Q: What is the target here, and where on it does the starting binder sit? The two chains are these.
Target: MDSKEKESISEAESFYISTLEISRRLDNDHKDILKKVRLIAERMLISLNSPNEFIKTSFYINSQNKQQKMYVVSREVVLELLKTCTRKNYIKATQMLDYMSDNDKERYMPKTFSENQFITLMKKLMPSIKVEPQYRVLNYFVDLFIPELKIFIEYDEEYHKRNSVAINDNHRQNGILDHINDKDMMFIRVNNSNMYKILRKLVFLTELKKINSQLFLKRKEWFFD
Starting binder: QVQLQESGGGLVQAGGSLRLSCAASGRISFNRIAAWFRQTPGKEREFVAAIMWIDGYTLYADSVKGRLTISRGNAKNTVSLQMNVLKPDDTAVYYCAARLYVGGTSTTYWGQGTQVTVSS

Predicted starting complex, target first:
């Protein structure tokens, strides 16, 4: 049974959403949402007892006519909360679309089965390989980074091969590569049609580096046949 | 203990051909990756060619593409390097290397090397 909220909740601020509303949309206990927000505050070095741009302490009246604490949180905190959602909680994540920009929706929405399958197969075939999913570079996130190989991987859904999306992706990728300024860094696009071929080449590269750790090859032509 | 043994090295004129072979001891079949490396005195060992055993996919250094061909040998315990249109720059000791899955683990093995000398 939900506690009844009173209109004493402050809505004059530019903050985006209360923890009570987050609890309702994600179908999570409000106590658990409060705990997550406190953990995020610790990680972001935010004092909850002082004014700040991210988290404001607020209150509501429960069904027993008692004042209870809640938080009103910024878009940045909502994005941190969504990182705790599993990919199987897609429906819950869609309930938060109002608080995500179009760029955030593209980056933070759960990926399709094919991305997870690629990562799962890669780890099965190369169990010691370290990968960094959702790697931040500049103002962007890259789908997967493999540091040992200096390879960025982006999952290219076939439905999104529109001219405007492709042009923006190339500009972004070139900007990232220019910023890093390492001629050995490269981007590889993975889709359902090339996924197995790319996996085999990654395994091959990884095994060759175990034979000779100094091995570095001109890999761009190798991956594109 | 698995040992790799190279054969087929020697002296050849520029433009000539040689075929190197590498055999694994102990009736051990190649089963992951086999590769050829080469080394000249005073330089680091450099990659030449590699083959993924399960499907025969190959990779070559740019300097040897189109002239050298790695292949699985007739016997499952052998790998070959066919060397055509040889140049003096190809003069080196050629080493066989492999990643082999044996007894539940994957380990790296190196051969002792075979000398290839290409005279002008």
């Amino acid at each position: 049974m939900d506690s009844k909220e009173k209109e004493s909740i402050s809505e004059a601020e530019s903050f985006y959403i209360s923890t009570l509303e987050i609890s309702r949309r994600l179908d999570n206990d409000h106590k658990d949402i409060l705990k997550k927000v406190r953990l995020i505050a610790e990680r972001m070095l935010i004092s909850l007892n002082s004014p700040n741009e991210f988290i404001k302490t607020s209150f509501y009246i429960n069904s027993q006519n008692k004042q209870q604490k809640m938080y009103v949180v910024s878009r940045e905190v909502v994005l941190e909360l969504l990182k705790t959602c599993t990919r199987k909680n897609y429906i819950k994540a869609t309930q938060m679309l109002d608080y995500m920009s179009d760029n955030d929706k593209e980056r933070y929405m759960p990926k399709t089965f094919s991305e997870n399958q690629f990562i799962t197969l890669m780890k099965k075939l190369m169990p010691s390989i370290k990968v960094e999913p959702q790697y931040r570079v500049l103002n962007y996130f890259v789908d997967l980074f493999i540091p040992e190989l200096k390879i960025f991987i982006e999952y290219d859904e076939e439905y999104h091969k529109r001219n405007s999306v492709a042009i923006n992706d190339n500009h972004r990728q070139n900007g990232i590569l220019d910023h890093i300024n390492d001629k050995d860094m490269m981007f590889i696009r993975v889709n359902n049609s090339n996924m197995y071929k790319i996996l085999r080449k990654l395994v091959f590269l990884t095994e060759l580096k175990k034979i000779n750790s100094q091995l570095f090859l001109k890999r761009k032509e190798w991956f594109f046949d | 203990q698995v040992q790799l043994q190279e054969s087929g090295g020697g002296l050849v004129q520029a433009g000539g051909s040689l075929r190197l072979s590498c055999a694994a001891s102990g009736r051990i079949s190649f089963n992951r990756i086999a590769a050829w490396f080469r080394q000249t005195p005073g330089k680091e060992r450099e990659f030449v060619a590699a083959i993924m055993w399960i499907d025969g996919y190959t990779l070559y250094a740019d300097s040897v593409k189109g002239r050298l061909t790695i292949s699985r040998g007739n016997a499952k315990n052998t790998v070959s390097l066919q060397m055509n249109v040889l140049k003096p720059d190809d003069t080196a000791v050629y080493y066989c290397a492999a990643r082999l899955y044996v007894g539940g683990t994957s380990t790296t093995y190196w051969g002792q090397g075979t000398q290839v000398t290409v005279s002008s």

A: The target is a DUF559 domain-containing protein from Bacillus, and the binder is a nanobody, a single antibody domain. Residues are numbered sequentially along each chain. Every structure and every outcome here is computed: the effects on binding are predicted from modelled interfaces, not measured, so whether any design really binds is unknown.

The site is mostly helical. The target offers a greasy strip, Phe204, Ile211 and Trp222, with Leu215 in a nearby loop. Charged residues surround it: Arg200, Lys201 and Lys210 are positive, Glu207 is negative.

In the starting model, the binder's CDR1 places Ile33 against Phe204 and Glu207, while Arg32 forms a salt bridge with Glu207. In CDR2, Ala50, Met52, Tyr57 and Leu59 all touch Phe204, and Asp55 pairs with Arg200. In CDR3, Arg99 forms a salt bridge with Glu207 and lies along Lys210 and Ile211. Framework residues Phe37, Phe47 and Trp110 add contacts with Ile211, Asn212 and Leu215.

Q: The first trial pairs I33S in CDR1 with A50Y in CDR2. How should this variant be ranked against the parent?

A: Below the parent, by prediction, so neither replacement is kept. In the parent, Ile33 rests on the target's Phe204 and Glu207, and Ala50 touches Phe204. With Ser33 and Tyr50 the model finds no arrangement it can trust, so there are no new contacts to read. Presumably a small polar side chain and a bulky one both suit this greasy, close-fitting spot poorly, but the trial cannot divide the blame.

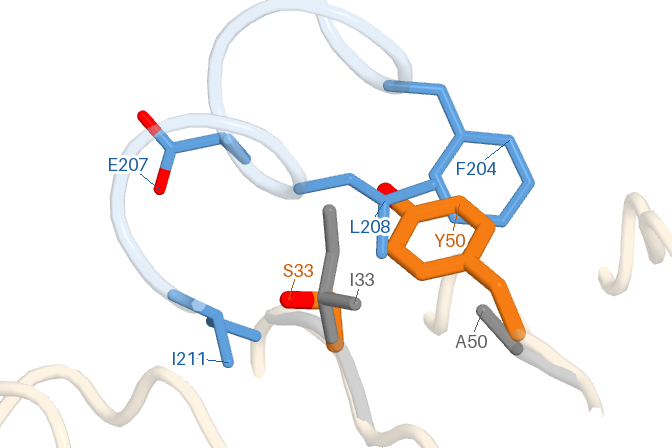
I33S and A50Y, with old side chains in gray and new ones in orange, laid onto the parent's pose beside the target's Phe204, Glu207, Leu208 and Ile211 in blue. These views use one predicted model apiece and draw its polar contacts as dashes; a bond that most other predictions lack is treated as absent in the text.

Q: Next come I51P in CDR2 and T108S in CDR3. If we swap in both, does the binder hold onto the target any differently?

A: Yes, it is predicted to lose hold, and by a large margin; the parent stays. Ile51 makes only marginal contact with Phe204, while Thr108 lies against Ile211. The variant yields no reliable pose. Proline's rigid ring may disturb the CDR2 loop, which would matter more than the small contact lost, but T108S comes along with it and neither is tested alone.

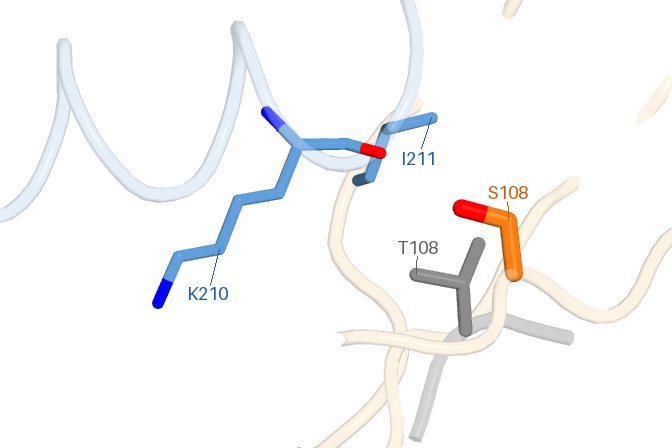
T108S laid onto the parent's pose, with the target's Lys210 and Ile211.

Q: The third trial joins A50W in CDR2 to R99H in CDR3. Is the pair deleterious to binding of the target?

A: Yes, strongly deleterious in the prediction, and the parent is unchanged. Ala50 sits on Phe204. Arg99 does more: it pairs with Glu207 and packs along Lys210 and Ile211, despite carrying the same charge as Lys210. The variant has no dependable pose. Tryptophan is far larger than alanine, and histidine is a shorter, less reliably charged partner for Glu207, so either could plausibly hurt.

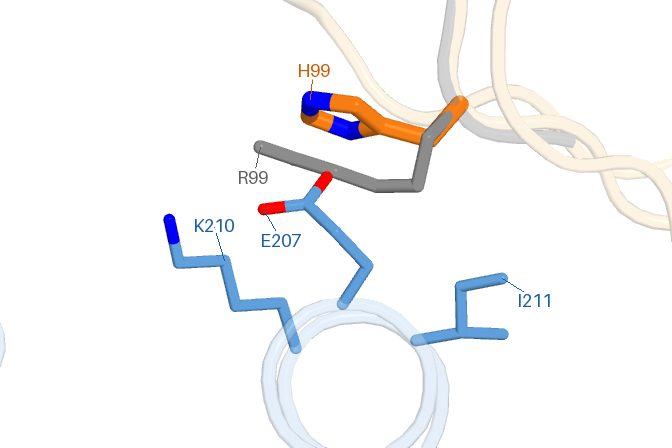
R99H laid onto the parent's pose, with the target's Glu207, Lys210 and Ile211.

Q: Now L59D in CDR2 with R99Q in CDR3. Is binding lower or higher after these replacements?

A: Lower, by prediction, so both are dropped. Leu59 packs on Phe204 and Trp222; Asp59 gives that up for a salt bridge with the target's Arg219. Gln99 still touches Lys210 but loses Ile211 and the salt bridge with Glu207. The pose shifts, bringing Phe37 onto Leu215 and Tyr57 onto Arg200, while Arg32 comes close to the like-charged Lys210. A likely reading is that one new ion pair does not repay the lost greasy contact and the lost ion pair together.

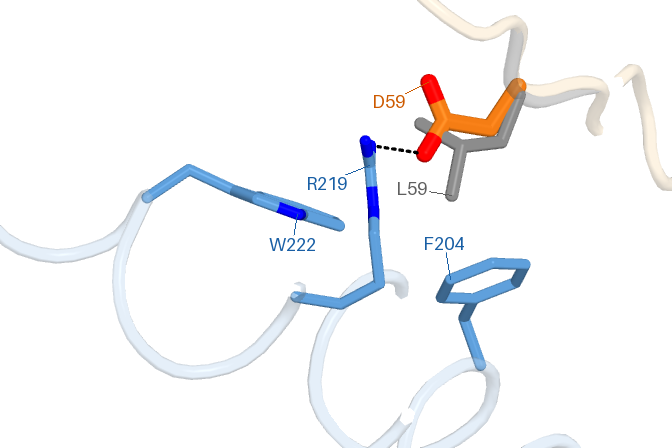
L59D, with the old binder laid onto the new pose, near the target's Phe204, Arg219 and Trp222.

Q: The next trial is a single replacement in CDR2, Y57D. What would you expect if it were applied to the binder?

A: Expect stronger binding, as the model sees it. Y57D is carried forward, and the design containing it becomes the parent. Tyr57 packs on the target's Lys201 and Phe204. Asp57 keeps the touch on Phe204 and forms a salt bridge with Lys201, within a slightly shifted pose. The probable gain is charge: an acid facing a lysine where a neutral ring stood.

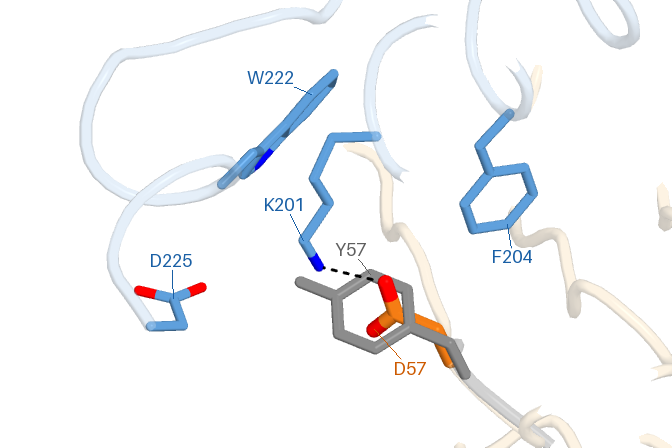
Y57D, with the target's Lys201, Phe204, Trp222 and Asp225.

Q: With Asp57 in place, A50W and L59W put two tryptophans into CDR2. Does this improve the affinity of the binder for the target?

A: No, predicted affinity drops a long way, and the parent stays. In this parent Ala50 touches both Phe204 and Leu208, and Leu59 packs on Phe204 and Trp222. With both tryptophans in place no trustworthy pose emerges. Too much bulk around Phe204 is the natural suspicion, though the trial does not show which tryptophan matters more.

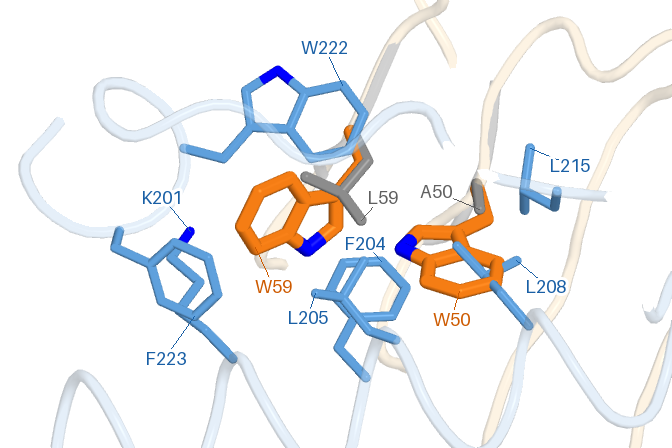
A50W and L59W laid onto the parent's pose, among the target's Lys201, Phe204, Leu205, Leu208, Leu215, Trp222 and Phe223.

Q: How should the variant with I33V in CDR1 and T107N in CDR3 be ranked against the parent?

A: Above the parent, by prediction; both replacements are carried forward. Val33 keeps all the contacts of Ile33, with Phe204, Glu207 and Leu208. Residue 107 has no steady contact with the target as either threonine or asparagine. Elsewhere, the binder's Ile54 now reaches the target's Leu45, and Tyr101 reaches Pro51. Valine is evidently greasy enough for this spot, but the contacts do not settle which replacement brings the gain.

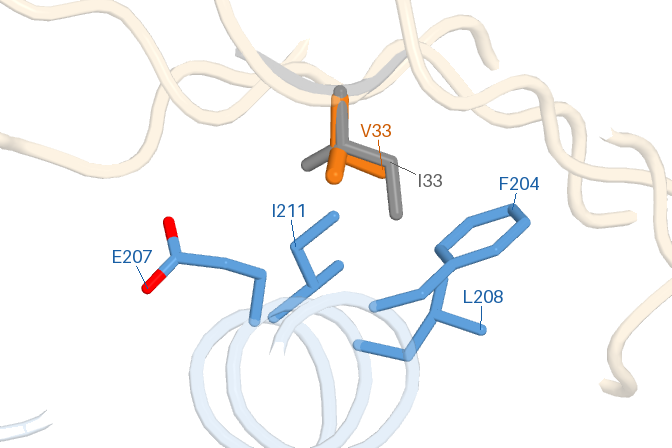
I33V, with the old binder laid onto the new pose, near the target's Phe204, Glu207, Leu208 and Ile211.

Q: Next is A97Y, at the start of CDR3. If we swap it in, does the binder hold on any differently?

A: Yes, it is predicted to lose hold badly, so Ala97 stays. Both alanine and tyrosine pack on Ile211, so the direct contact survives. The surroundings change: the pose shifts, Val33 loses Leu208, Phe37 loses Asn212 and Phe47 loses Leu217, against one gain, Leu59 on Leu208. The larger side chain probably pushes its neighbours out of a good fit.

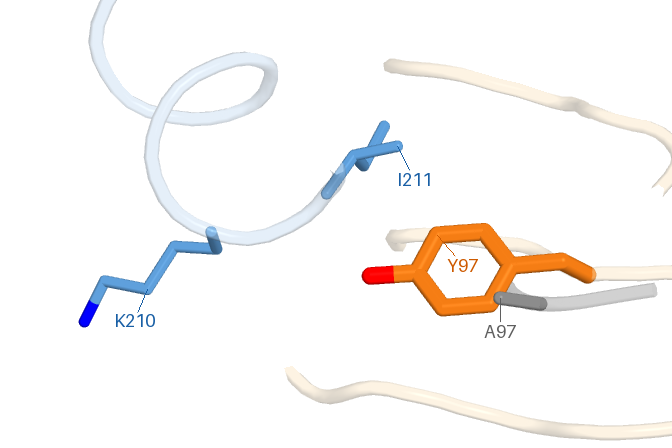
A97Y, with the target's Lys210 and Ile211.

Q: A50L now comes with R99H. Is that combination deleterious to binding?

A: Yes, severely so in the prediction, and the parent is kept. Ala50 touches Phe204 and Leu208, while Arg99 holds Glu207 through a salt bridge and packs on Lys210 and Ile211. The variant gives no pose worth trusting. Leucine is greasy like its surroundings, so if position 50 is at fault, size is the likelier problem, but the change at Arg99 clouds the reading.

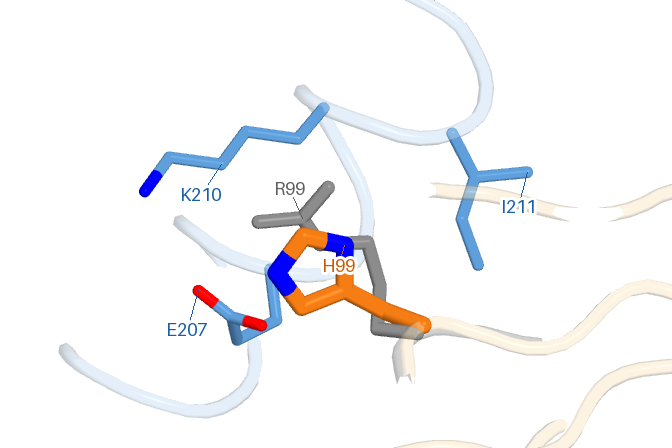
R99H laid onto the parent's pose, with the target's Glu207, Lys210 and Ile211.

Q: R32S in CDR1 and Y101R in CDR3 are tried together. Is binding lower or higher afterwards?

A: Higher, by prediction, and both replacements join the parent. That is not obvious from the contacts. Arg32 gives up a salt bridge with Glu207, Tyr101 gives up Pro51, and neither Ser32 nor Arg101 makes a steady contact. The pose shifts: Asn31 now packs on Glu207 and Phe47 on Leu208, while Val33 loses Leu208, Phe47 loses Leu217 and Ile54 loses Leu45. The contacts do not explain the gain, nor which replacement earns it.

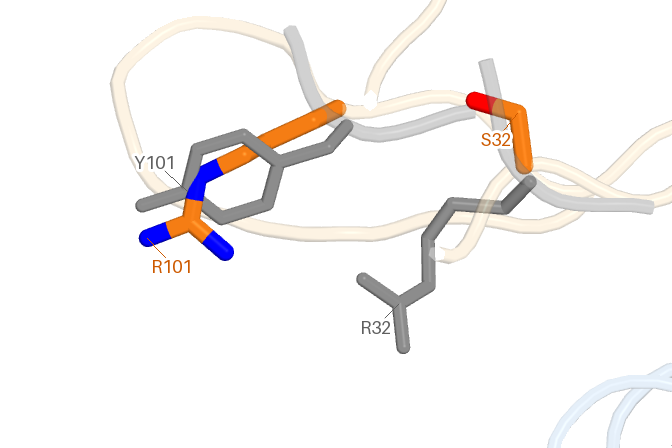
R32S and Y101R, with the old binder laid onto the new pose and no target residue close enough to be drawn.

Q: A50L is now tried alone. What would you expect from it?

A: Expect far weaker binding, according to the model; Ala50 stays. Its contacts with Phe204 and Leu208 are replaced by no dependable pose at all. Here nothing else changes, so the predicted loss belongs to position 50 itself. Leucine keeps the greasy character and adds only bulk, which points to a lack of room.

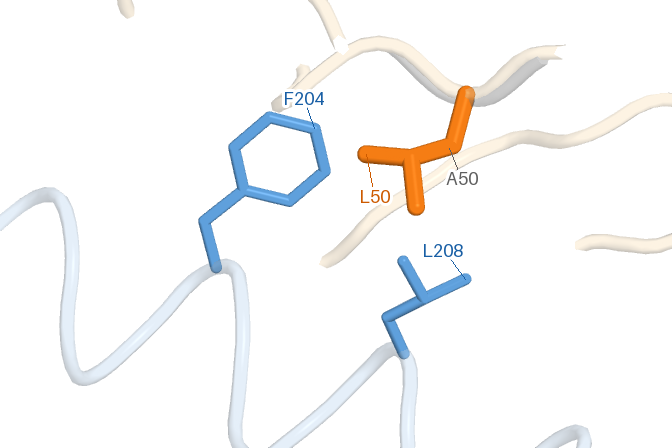
A50L laid onto the parent's pose, with the target's Phe204 and Leu208.

Q: V33H in CDR1 and M52W in CDR2 come next. Do they improve the affinity?

A: No, predicted affinity falls sharply, and neither is kept. Val33 packs on Phe204 and Glu207; His33 keeps only Phe204. Met52 packs on Val203 and Phe204; Trp52 leaves Val203 but touches Arg200, Lys201 and Phe204. So Trp52 gains contacts, yet the binder settles into a different pose. The bulkier, more polar histidine may fit the greasy spot less well, but the two effects cannot be separated.

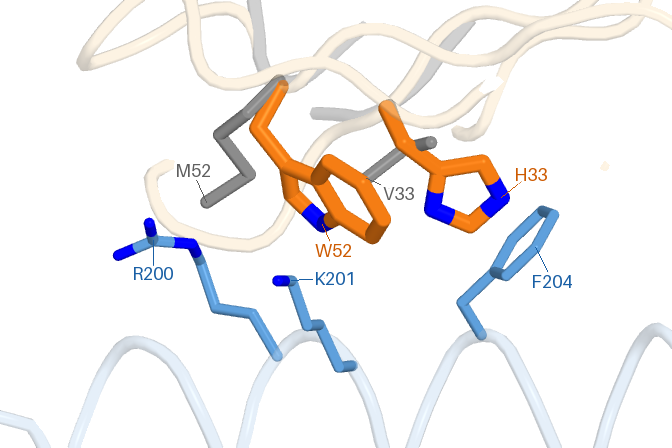
V33H and M52W, with the old binder laid onto the new pose, near the target's Arg200, Lys201 and Phe204.

Q: How should D57W, back in CDR2, be ranked against the parent?

A: Level with the parent, by prediction, so Asp57 remains. Trp57 loses the salt bridge with Lys201 but packs on Lys197, Arg200, Lys201 and Phe204. The pose shifts: Phe30 packs on Arg200 and hydrogen-bonds to it through its backbone, and Asn31 also hydrogen-bonds to Arg200. In return, Asn31 leaves Glu207 and Leu59 leaves Phe204. Broad aromatic contact seems to offset the lost charge pair.

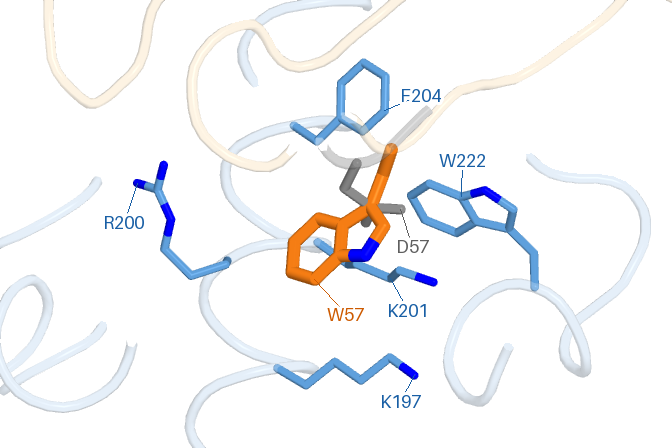
D57W, with the target's Lys197, Arg200, Lys201, Phe204 and Trp222.

Q: If we swap in D57F together with I54S, also in CDR2, does the binder hold on any differently?

A: Not really; the prediction is about the same as before, and the parent stands. Phe57 gives up the salt bridge but packs on Lys197, Lys201 and Phe204. Ser54 trades Ile54's packing on the target's Arg25 for a hydrogen bond to Arg200. Phe30 and Asn31 again turn to Arg200, and Asn31 leaves Glu207. Gains and losses appear to balance, though the pair could hide opposing effects.

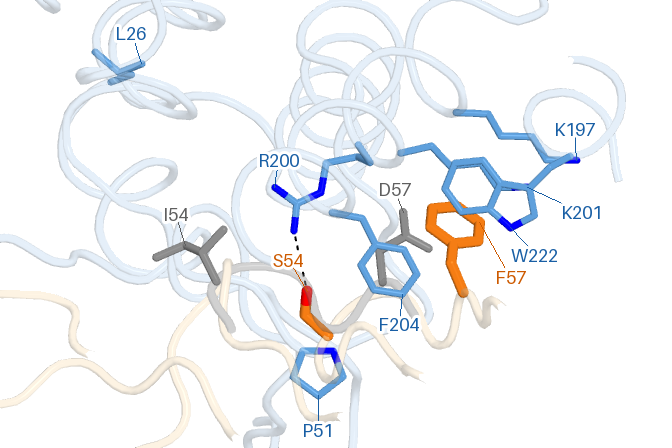
I54S and D57F, with the target's Leu26, Pro51, Lys197, Arg200, Lys201, Phe204 and Trp222.

Q: R99I changes the CDR3 arginine alone. Is it deleterious?

A: Yes, by a wide margin in the prediction, so Arg99 stays. Ile99 still packs on Glu207 and Ile211 but loses Lys210 and the salt bridge with Glu207. Arg101 forms a new salt bridge with Glu207, yet this does not rescue the design. Asn31 also loses Glu207, and Thr58 loses its backbone hydrogen bond to Trp222. The likely lesson is that a charge at position 99 itself matters, not merely one nearby.

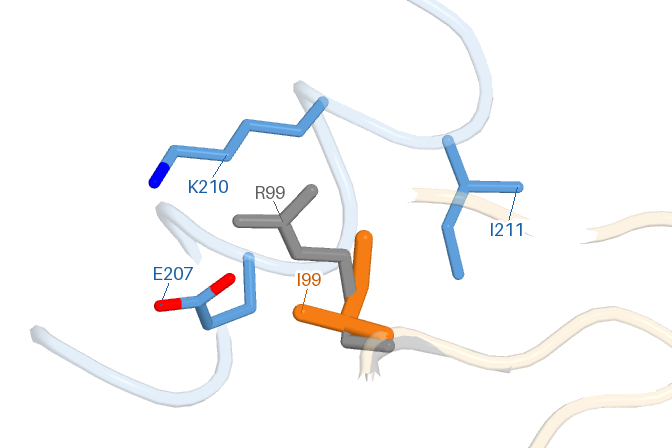
R99I, with the old binder laid onto the new pose, near the target's Glu207, Lys210 and Ile211.

Q: Which design is best overall, and what does its interface look like?

A: The best is the parent that stands after R99I, carrying R32S, I33V, Y57D, Y101R and T107N.
Final binder: QVQLQESGGGLVQAGGSLRLSCAASGRISFNSVAAWFRQTPGKEREFVAAIMWIDGDTLYADSVKGRLTISRGNAKNTVSLQMNVLKPDDTAVYYCAARLRVGGTSNTYWGQGTQVTVSS
It is predicted to bind far better than the starting design, with a confidently modelled interface. Val33, Ala50, Met52, Asp57 and Leu59 gather around Phe204. Asp55 pairs with Arg200, Asp57 with Lys201 and Arg99 with Glu207. Ala97, Arg99, Thr108, Phe37 and Trp110 cover Ile211.

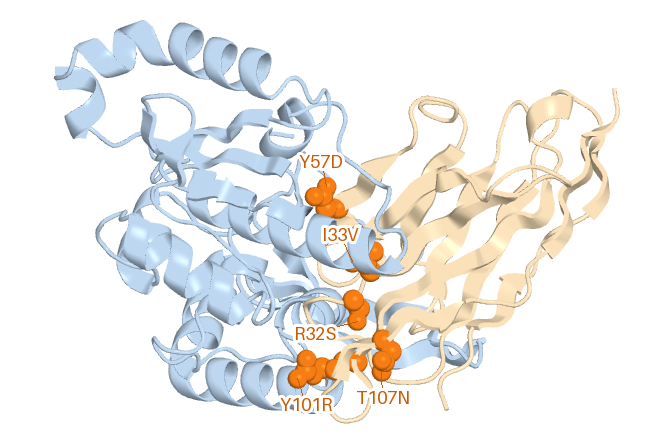
The whole final complex, with the target in pale blue, the binder in pale orange and the side chains that differ from the start as orange spheres.

Q: What, then, does this target want from a binder?

A: The predictions favor a compact, greasy centre over Phe204, ringed by matched charges. Position 50 wants something as small as alanine: leucine alone fails badly, and every variant with tyrosine or tryptophan there also ranks lower. Position 97 likewise favors alanine over tyrosine.

Position 99 wants arginine, facing Glu207. Isoleucine alone fails badly, and the variants with histidine or glutamine agree, though each carries a second replacement. Position 57 is more forgiving: aspartate beats tyrosine in the starting design, while tryptophan, and phenylalanine alongside I54S, later match aspartate.

Position 33 seems to favor a modest aliphatic side chain such as valine, and position 59 a leucine, but both readings rest on paired replacements. So do the gains with R32S and Y101R, which show that losing a visible contact need not lower the prediction. What the predictions warn against is bulk at positions 50 and 97, and loss of the arginine at 99.